The target is a CENP-V/GFA domain-containing protein from Gammaproteobacteria.

Target sequence: MENIKGSCLCGSVEYEIVDDLKYAGYCHCSECRRWTGSPFSASGGVAATDFTLLKGKEHLKSYKKGVNSDAYFCQQCSSMVYGDVPDYGMTYVLLGTLDTSPTLRPQWHIYTDYKVDWFEISDNLPQHKENIT

Starting minibinder: EFTIKLSELPEEQKRKLYRLMFMLMQADHHENPEKVAEEIVKVLGKIVKGDNEKVKELKEKVAELVKNRKMKLMMVLSDDKIRIIVKPKDDN

The predicted pose of the binder on its target:
């Protein structure tokens, strides 16, 4: 598998992942919407050992996005790029920061009970609410 | 603790487990991670089929987690395995 490179808006932070996403999806929860300034976040997770920071460690700042999760952004341009979930052995990337398309495409929408009413989902992907009934 | 080998699962079940992991990782900042944990146990029951003592124990602990809110469920990826762990929340 070939690695996929990703970067922040200004290019000061660069990373790569092995093209082996374990999952990819859209999260509509209110925190993801605020975090991205968008109707949802689009992210994909890799095993933590499949992520490599190539450049710009000195430009990264983190935000603690939960007890065991840190979200990283570039302090130069404010781009959110990736986050760590070390207790799960996972690192996730924001798909919009990848330079080329990963093999695994987004598979579902989650937390759609928090979806904004001004955005309409037009794909046929499964939708999952917080109350999984 | 319950361990699943990913290579032994049908692709549909593997994809469902990864969706639940994705939801669980996001649940740290939501009030009800217990609902995701209940669905995980339901999926495990389908994978194992029949009476499995470890799945039964996990189901009972998840029921306690729903009532108590002092327990958490984690899905830990390591190589081709997912370890499913129920343990007390830290008091941090």
């Amino acid at each position: 598998m070939e690695n996929i490179k990703g970067s922040c808006l200004c290019g000061s932070v660069e990373y790569e992942i092995v093209d082996d996403l374990k999952y990819a999806g859209y999260c509509h929860c209110s925190e993801c919407r605020r975090w991205t300034g968008s109707p949802f976040s689009a992210s994909g997770g890799v095993a933590a050992t499949d992520f490599t920071l190539l450049k710009g460690k000195e430009h990264l700042k983190s935000y603690k996005k939960g007890v065991n999760s840190d979200a990283y952004f570039c302090q130069q341009c404010s781009s959110m790029v990736y986050g760590d979930v070390p207790d799960y052995g996972m690192t996730y990337v924001l798909l919009g920061t990848l330079d080329t398309s990963p093999t695994l495409r987004p598979q579902w929408h989650i937390y759609t009970d928090y979806k904004v009413d001004w955005f309409e989902i037009s794909d046929n992907l499964p939708q999952h609410k917080e109350n999984i009934t | 603790e319950f361990t699943i080998k990913l290579s032994e699962l049908p692709e549909e079940q593997k994809r469902k487990l990864y969706r639940l992991m994705f939801m669980l990782m996001q649940a740290d900042h939501h009030e009800n991670p217990e609902k995701v944990a209940e669905e995980i146990v339901k999926v495990l029951g389908k994978i194992v089929k029949g009476d499995n003592e470890k799945v039964k124990e996990l189901k009972e602990k998840v029921a306690e987690l729903v009532k108590n809110r002092k327990m958490k469920l984690m899905m830990v990826l390591s190589d081709d395995k997912i370890r499913i762990i129920v343990k007390p929340k830290d008091d941090n």

All structures and binding outcomes here were predicted by computer, not measured.

Round 1 assessed R19E, and the binder was predicted to underperform the parent sequence. The arginine, in the binder's first helix, had rested against target W108 and H128, hydrogen bonding to the latter. Glutamate kept those contacts, but binder R15 lost W108, and binder M23 lost target Y111 and H128. The change may have unsettled its neighbours, and it was dropped.

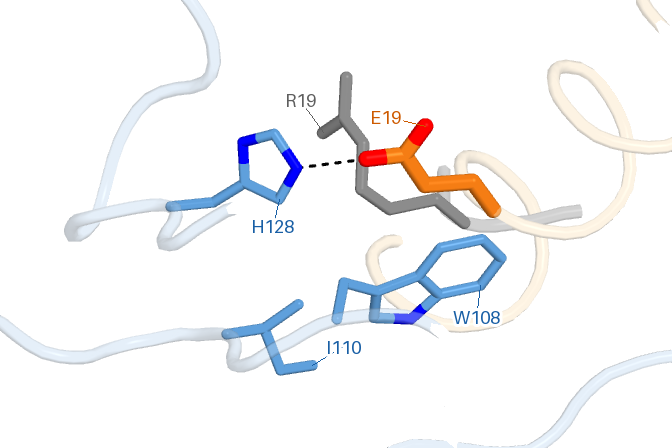
R19E beside target W108, I110 and H128, with the old side chain gray, the new one orange and target residues blue. Here and below, any dashes link polar atoms that lie close in one sampled model; the text counts only contacts that most of the models share.

Relative to the parent sequence, Y18W/N32D/V62A in round 2 did not appreciably alter the predicted association. In the first helix, the larger W18 ring kept target K22 and also reached Y23, while neither D32 nor A62 held a steady contact. The added aromatic surface brought no evident benefit, and the parent stayed.

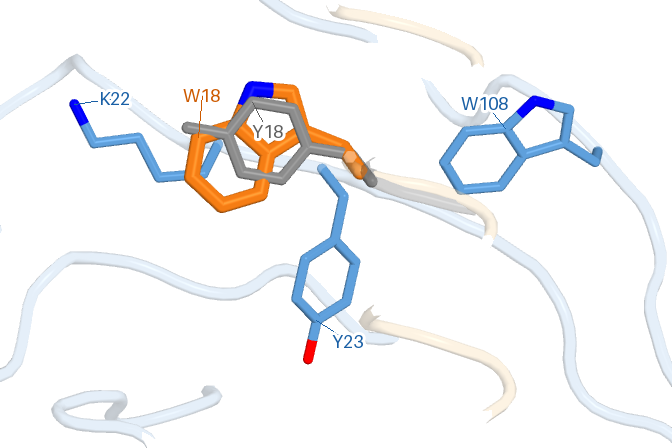
Y18W with target K22, Y23 and W108.

In round 3, the model said Q26M/H30K/L77M left the interface about as strong, so it was not kept. Binder M26 retained target C27 and traded Y111 for I110, while K30 gave up target C29 and only grazed Y114. On the binder's second strand, M77 lost target K22 and A47 but preserved the M90 contact and a backbone hydrogen bond with Y88, perhaps the more important interactions.

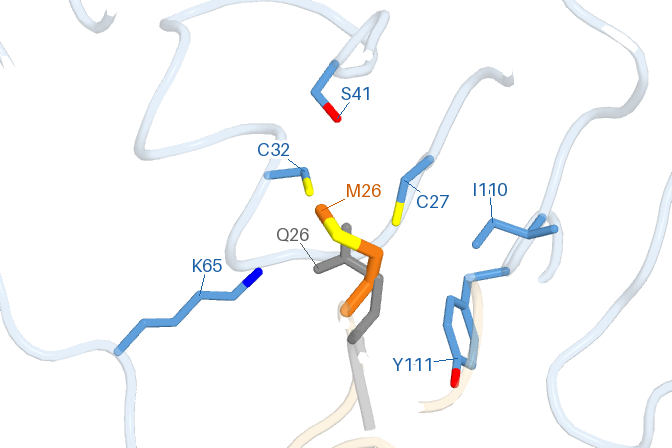
Q26M with nearby target residues, including C27, I110 and Y111.

Round 4 tested M21K/K35W, which was predicted to underperform and was discarded. Binder K21 stayed against target M90 and added a hydrogen bond to the Y88 backbone. In the second helix, W35 lost lysine's hydrogen bond to target N131 but spread across Y111, E130 and N131. Either that lost bond or a charge beside nonpolar M90 could have been the cost.

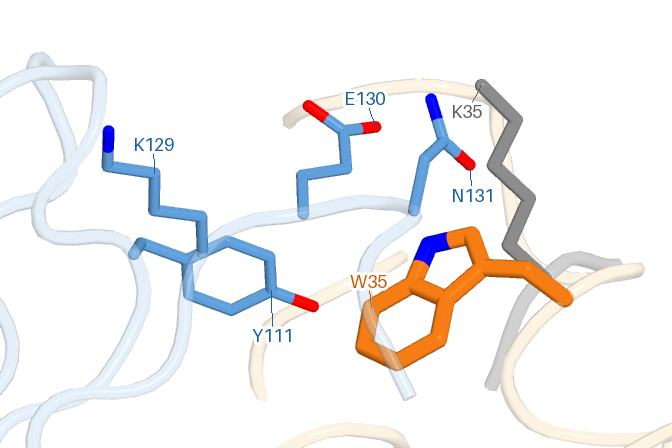
K35W with target Y111, K129, E130 and N131.

Compared with the parent sequence, K35E in round 5 left the predicted association about the same and was not adopted. Glutamate lost the hydrogen bond to target N131 and sat near the like-charged E130. That bond therefore looked dispensable, suggesting that round 4 had suffered from K21 or from tryptophan's bulk.

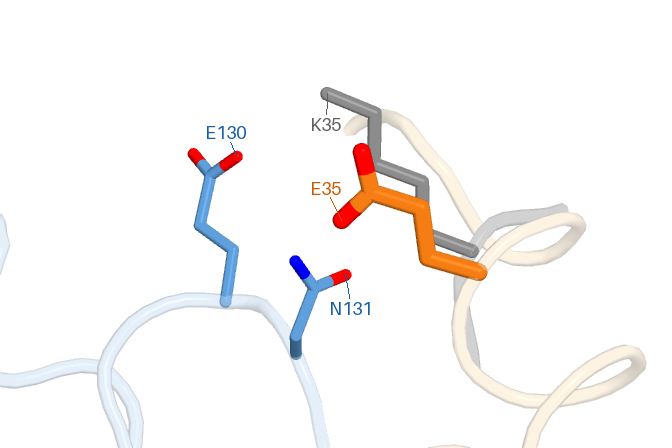
K35E with target E130 and N131.

The model said round 6's I47V left the interface intact. Neither side chain at this second-helix position steadily touched the target, so removing one carbon plausibly mattered little. The parent sequence remained.

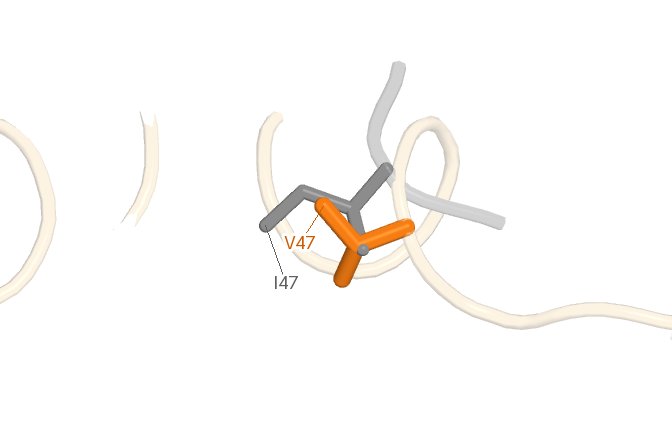
I47V, with no target residue close enough to be drawn.

With Y18F in round 7, the binder was predicted to perform like the parent sequence, which again stayed. Phenylalanine leaned on target K22 just as tyrosine had, suggesting that the hydroxyl was unnecessary.

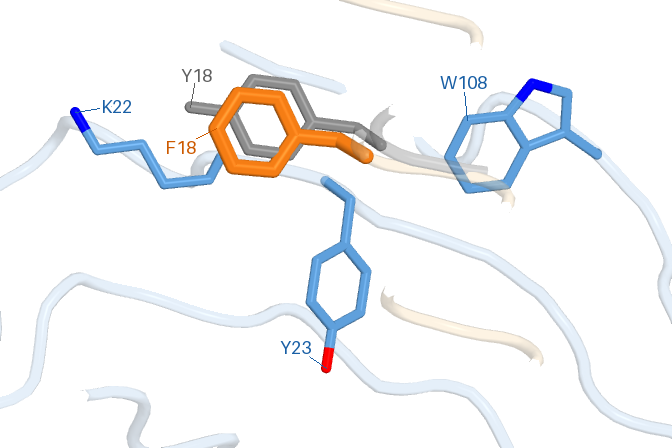
Y18F with target K22, Y23 and W108.

Relative to the parent sequence, P33M in round 8 strengthened the predicted association and was carried forward. Neither residue at this second-helix position made a steady target contact, so direct interactions did not explain the gain. Replacing a rigid proline may have let the first helix settle differently: binder F22 reached target Y26, M25 reached Y92, and L24 formed a backbone hydrogen bond to N68. Binder Q26 and H29 each gave up some contact.

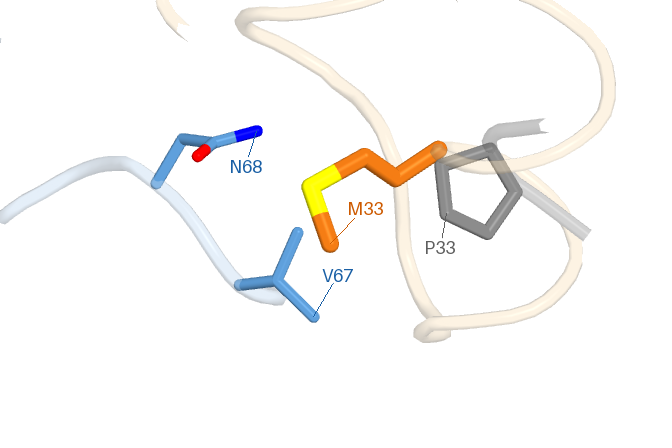
P33M with target V67 and N68.

In round 9, the model said R19Y/L77P greatly weakened the interface, and it was rejected. Binder Y19 still lay against target W108 and H128 but lacked arginine's hydrogen bond. P77 kept only target M90, losing K22, A47 and the backbone bond with Y88. Proline has no amide hydrogen and fits strands poorly, making it a likely culprit, though neither change was tested alone.

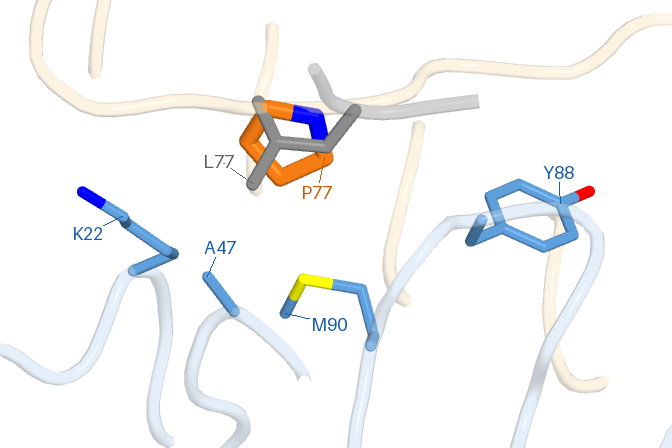
L77P with target K22, A47, Y88 and M90.

Round 10 assessed R19A/L73M, and the binder was predicted to fall short of the parent sequence. The small A19 touched target W108 but no longer reached H128, while M73 in the second strand preserved a backbone hydrogen bond to target Y88. The pair was dropped. Together with the earlier replacements, it hinted that position 19 benefited from arginine's length and charge.

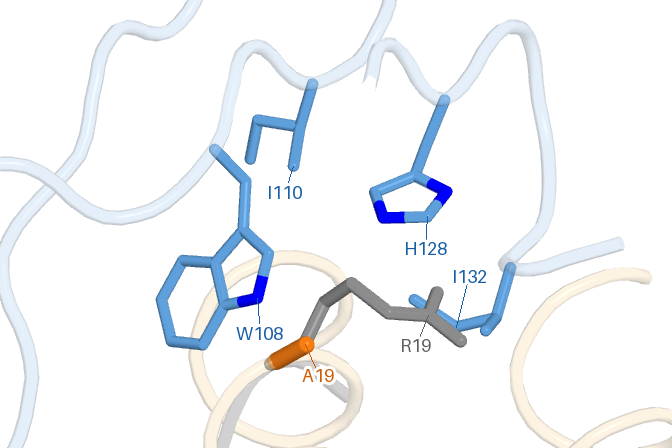
R19A with target W108, I110, H128 and I132.

Against the parent sequence, V43K/K72R in round 11 strengthened the predicted association, and both changes were kept. K43, in the second helix, only brushed target T133. On the second strand, R72 retained the salt bridge with target D87 and added a hydrogen bond to N68, as arginine's branched tip allows. The binder also shifted: its R19 left target W108 and H128 for I132 and the T133 backbone, and its F22 gained I132. Either change could have encouraged this hold on the target's C-terminal end.

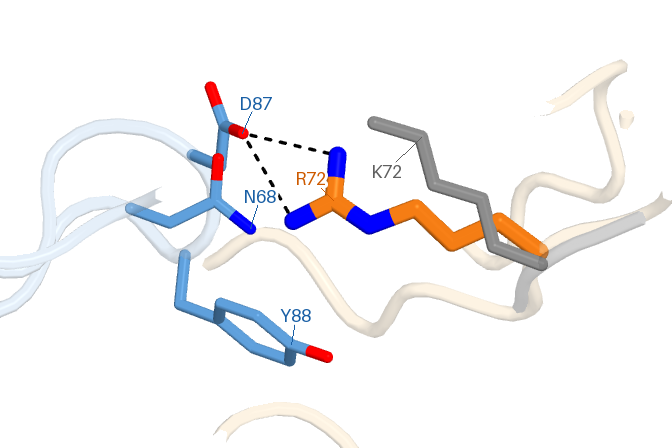
K72R with target N68, D87 and Y88, the old binder laid onto the new pose.

The model said Y18W/M25I in round 12 left the interface about as strong, and it was not retained. Binder W18 still met target K22. In the same helix, M25 had touched target Y23, V85, Y88 and M90, whereas the shorter, branched isoleucine reached only Y88. The contacts did not explain why this loss was tolerated.

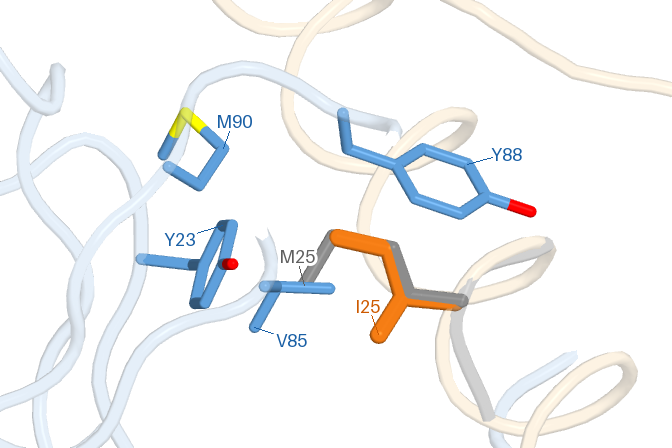
M25I with target Y23, V85, Y88 and M90.

Round 13 tried M21H/D28E/H30K, all in the first helix, and the binder was predicted to underperform by a wide margin. H21 traded target M90 for Y23 and Y88. E28 lost aspartate's hydrogen bond to target Y88, and K30 lost histidine's to Y111. The pose shifted, pulling binder R19 and F22 off the target's C-terminal end. That probably contributed, but no single change could be blamed, and all were discarded.

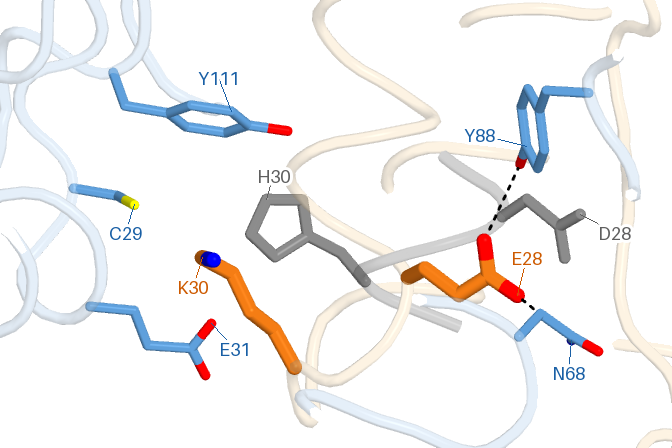
D28E/H30K with target C29, E31, N68, Y88 and Y111.

Relative to the parent sequence, H30R in round 14 sharply weakened the predicted association and was rejected. Arginine gained a hydrogen bond to target Y114 and a salt bridge with E130, but abandoned Y111, and the binder again slid off target I132 and T133. The compact histidine ring seemed to support the newer pose, which could explain why H30K had been tolerated in round 3, before that pose appeared.

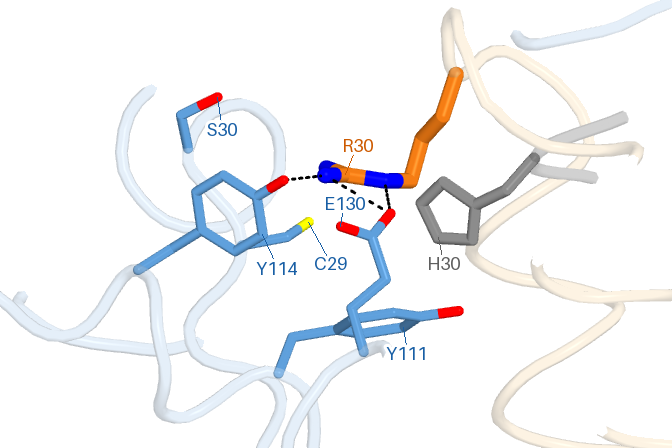
H30R with nearby target residues, including Y111, Y114 and E130.

In round 15, the model said D28E/M74L/K81T strengthened the interface, making this the new parent sequence. E28 kept aspartate's hydrogen bond to target Y88, and L74 on the second strand rested against that tyrosine as methionine had. Position 81, on the third strand, had no steady contact either way. A better fit around Y88 was possible, but the contacts did not reveal which change helped.

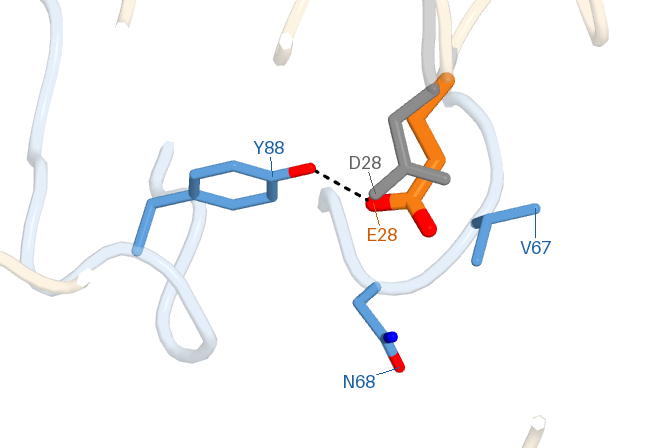
D28E with target V67, N68 and Y88.

Round 16 assessed H29E/E64K, and the binder was predicted to do far worse than the parent sequence, which stayed. H29 in the first helix had hydrogen bonded to target E31. Glutamate still touched target K65 but put a negative charge beside E31, and binder R19 lost I132 and T133 as the pose shifted. Repulsion was the likelier cause, since position 64 in the third helix had no steady target contact.

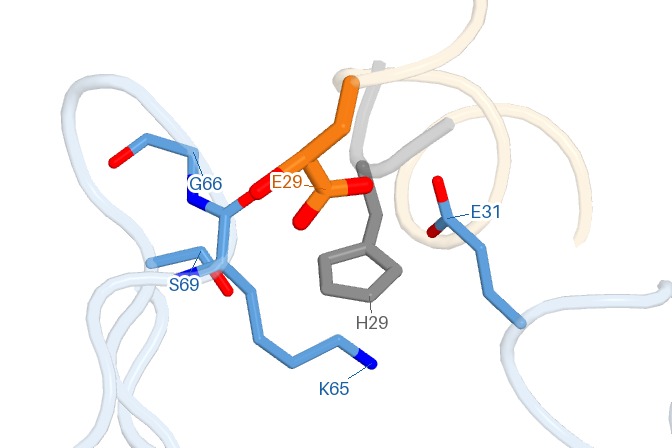
H29E with target E31, K65, G66 and S69, the old binder laid onto the new pose.

The best design overall carried D28E/P33M/V43K/K72R/M74L/K81T. It was predicted to bind far better than the starting minibinder, with a confidently modelled interface.

Final sequence: EFTIKLSELPEEQKRKLYRLMFMLMQAEHHENMEKVAEEIVKKLGKIVKGDNEKVKELKEKVAELVKNRKMRLLMVLSDDTIRIIVKPKDDN

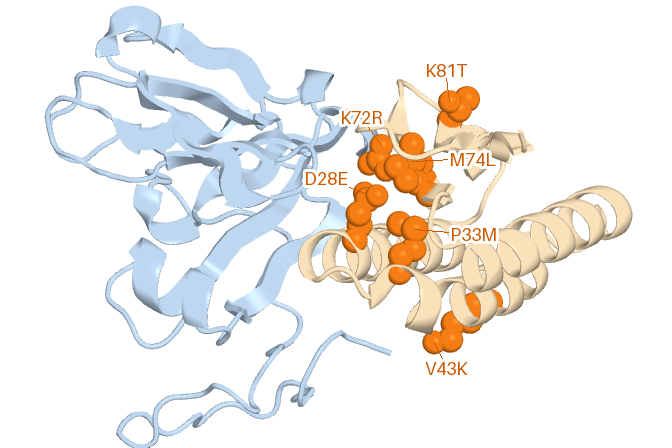
The final complex, with the target pale blue, the binder pale orange and side chains that differ from the start as orange spheres.

For this target, the predictions favored a helix with a nonpolar centre. Binder F22 lay against target Y23, W108, I110 and I132, while binder M21, L24 and M25 gathered around target Y88. That tyrosine also took a hydrogen bond from binder E28, contact from L74 and a backbone bond from L77, with binder R72 pairing with target D87 next door. Position 18 accepted each aromatic ring tried, and position 35 did not need its positive charge.

The favored pose held the target's C-terminal end through binder R19, F22 and M23, with histidines at 29 and 30 facing target E31 and Y111, and methionine rather than proline at 33. The predictions argued against glutamate at 19 and arginine at 30. Less directly, because other changes came along, they also argued against other replacements of R19, polar residues at 21, an acid at 29 and proline at 77.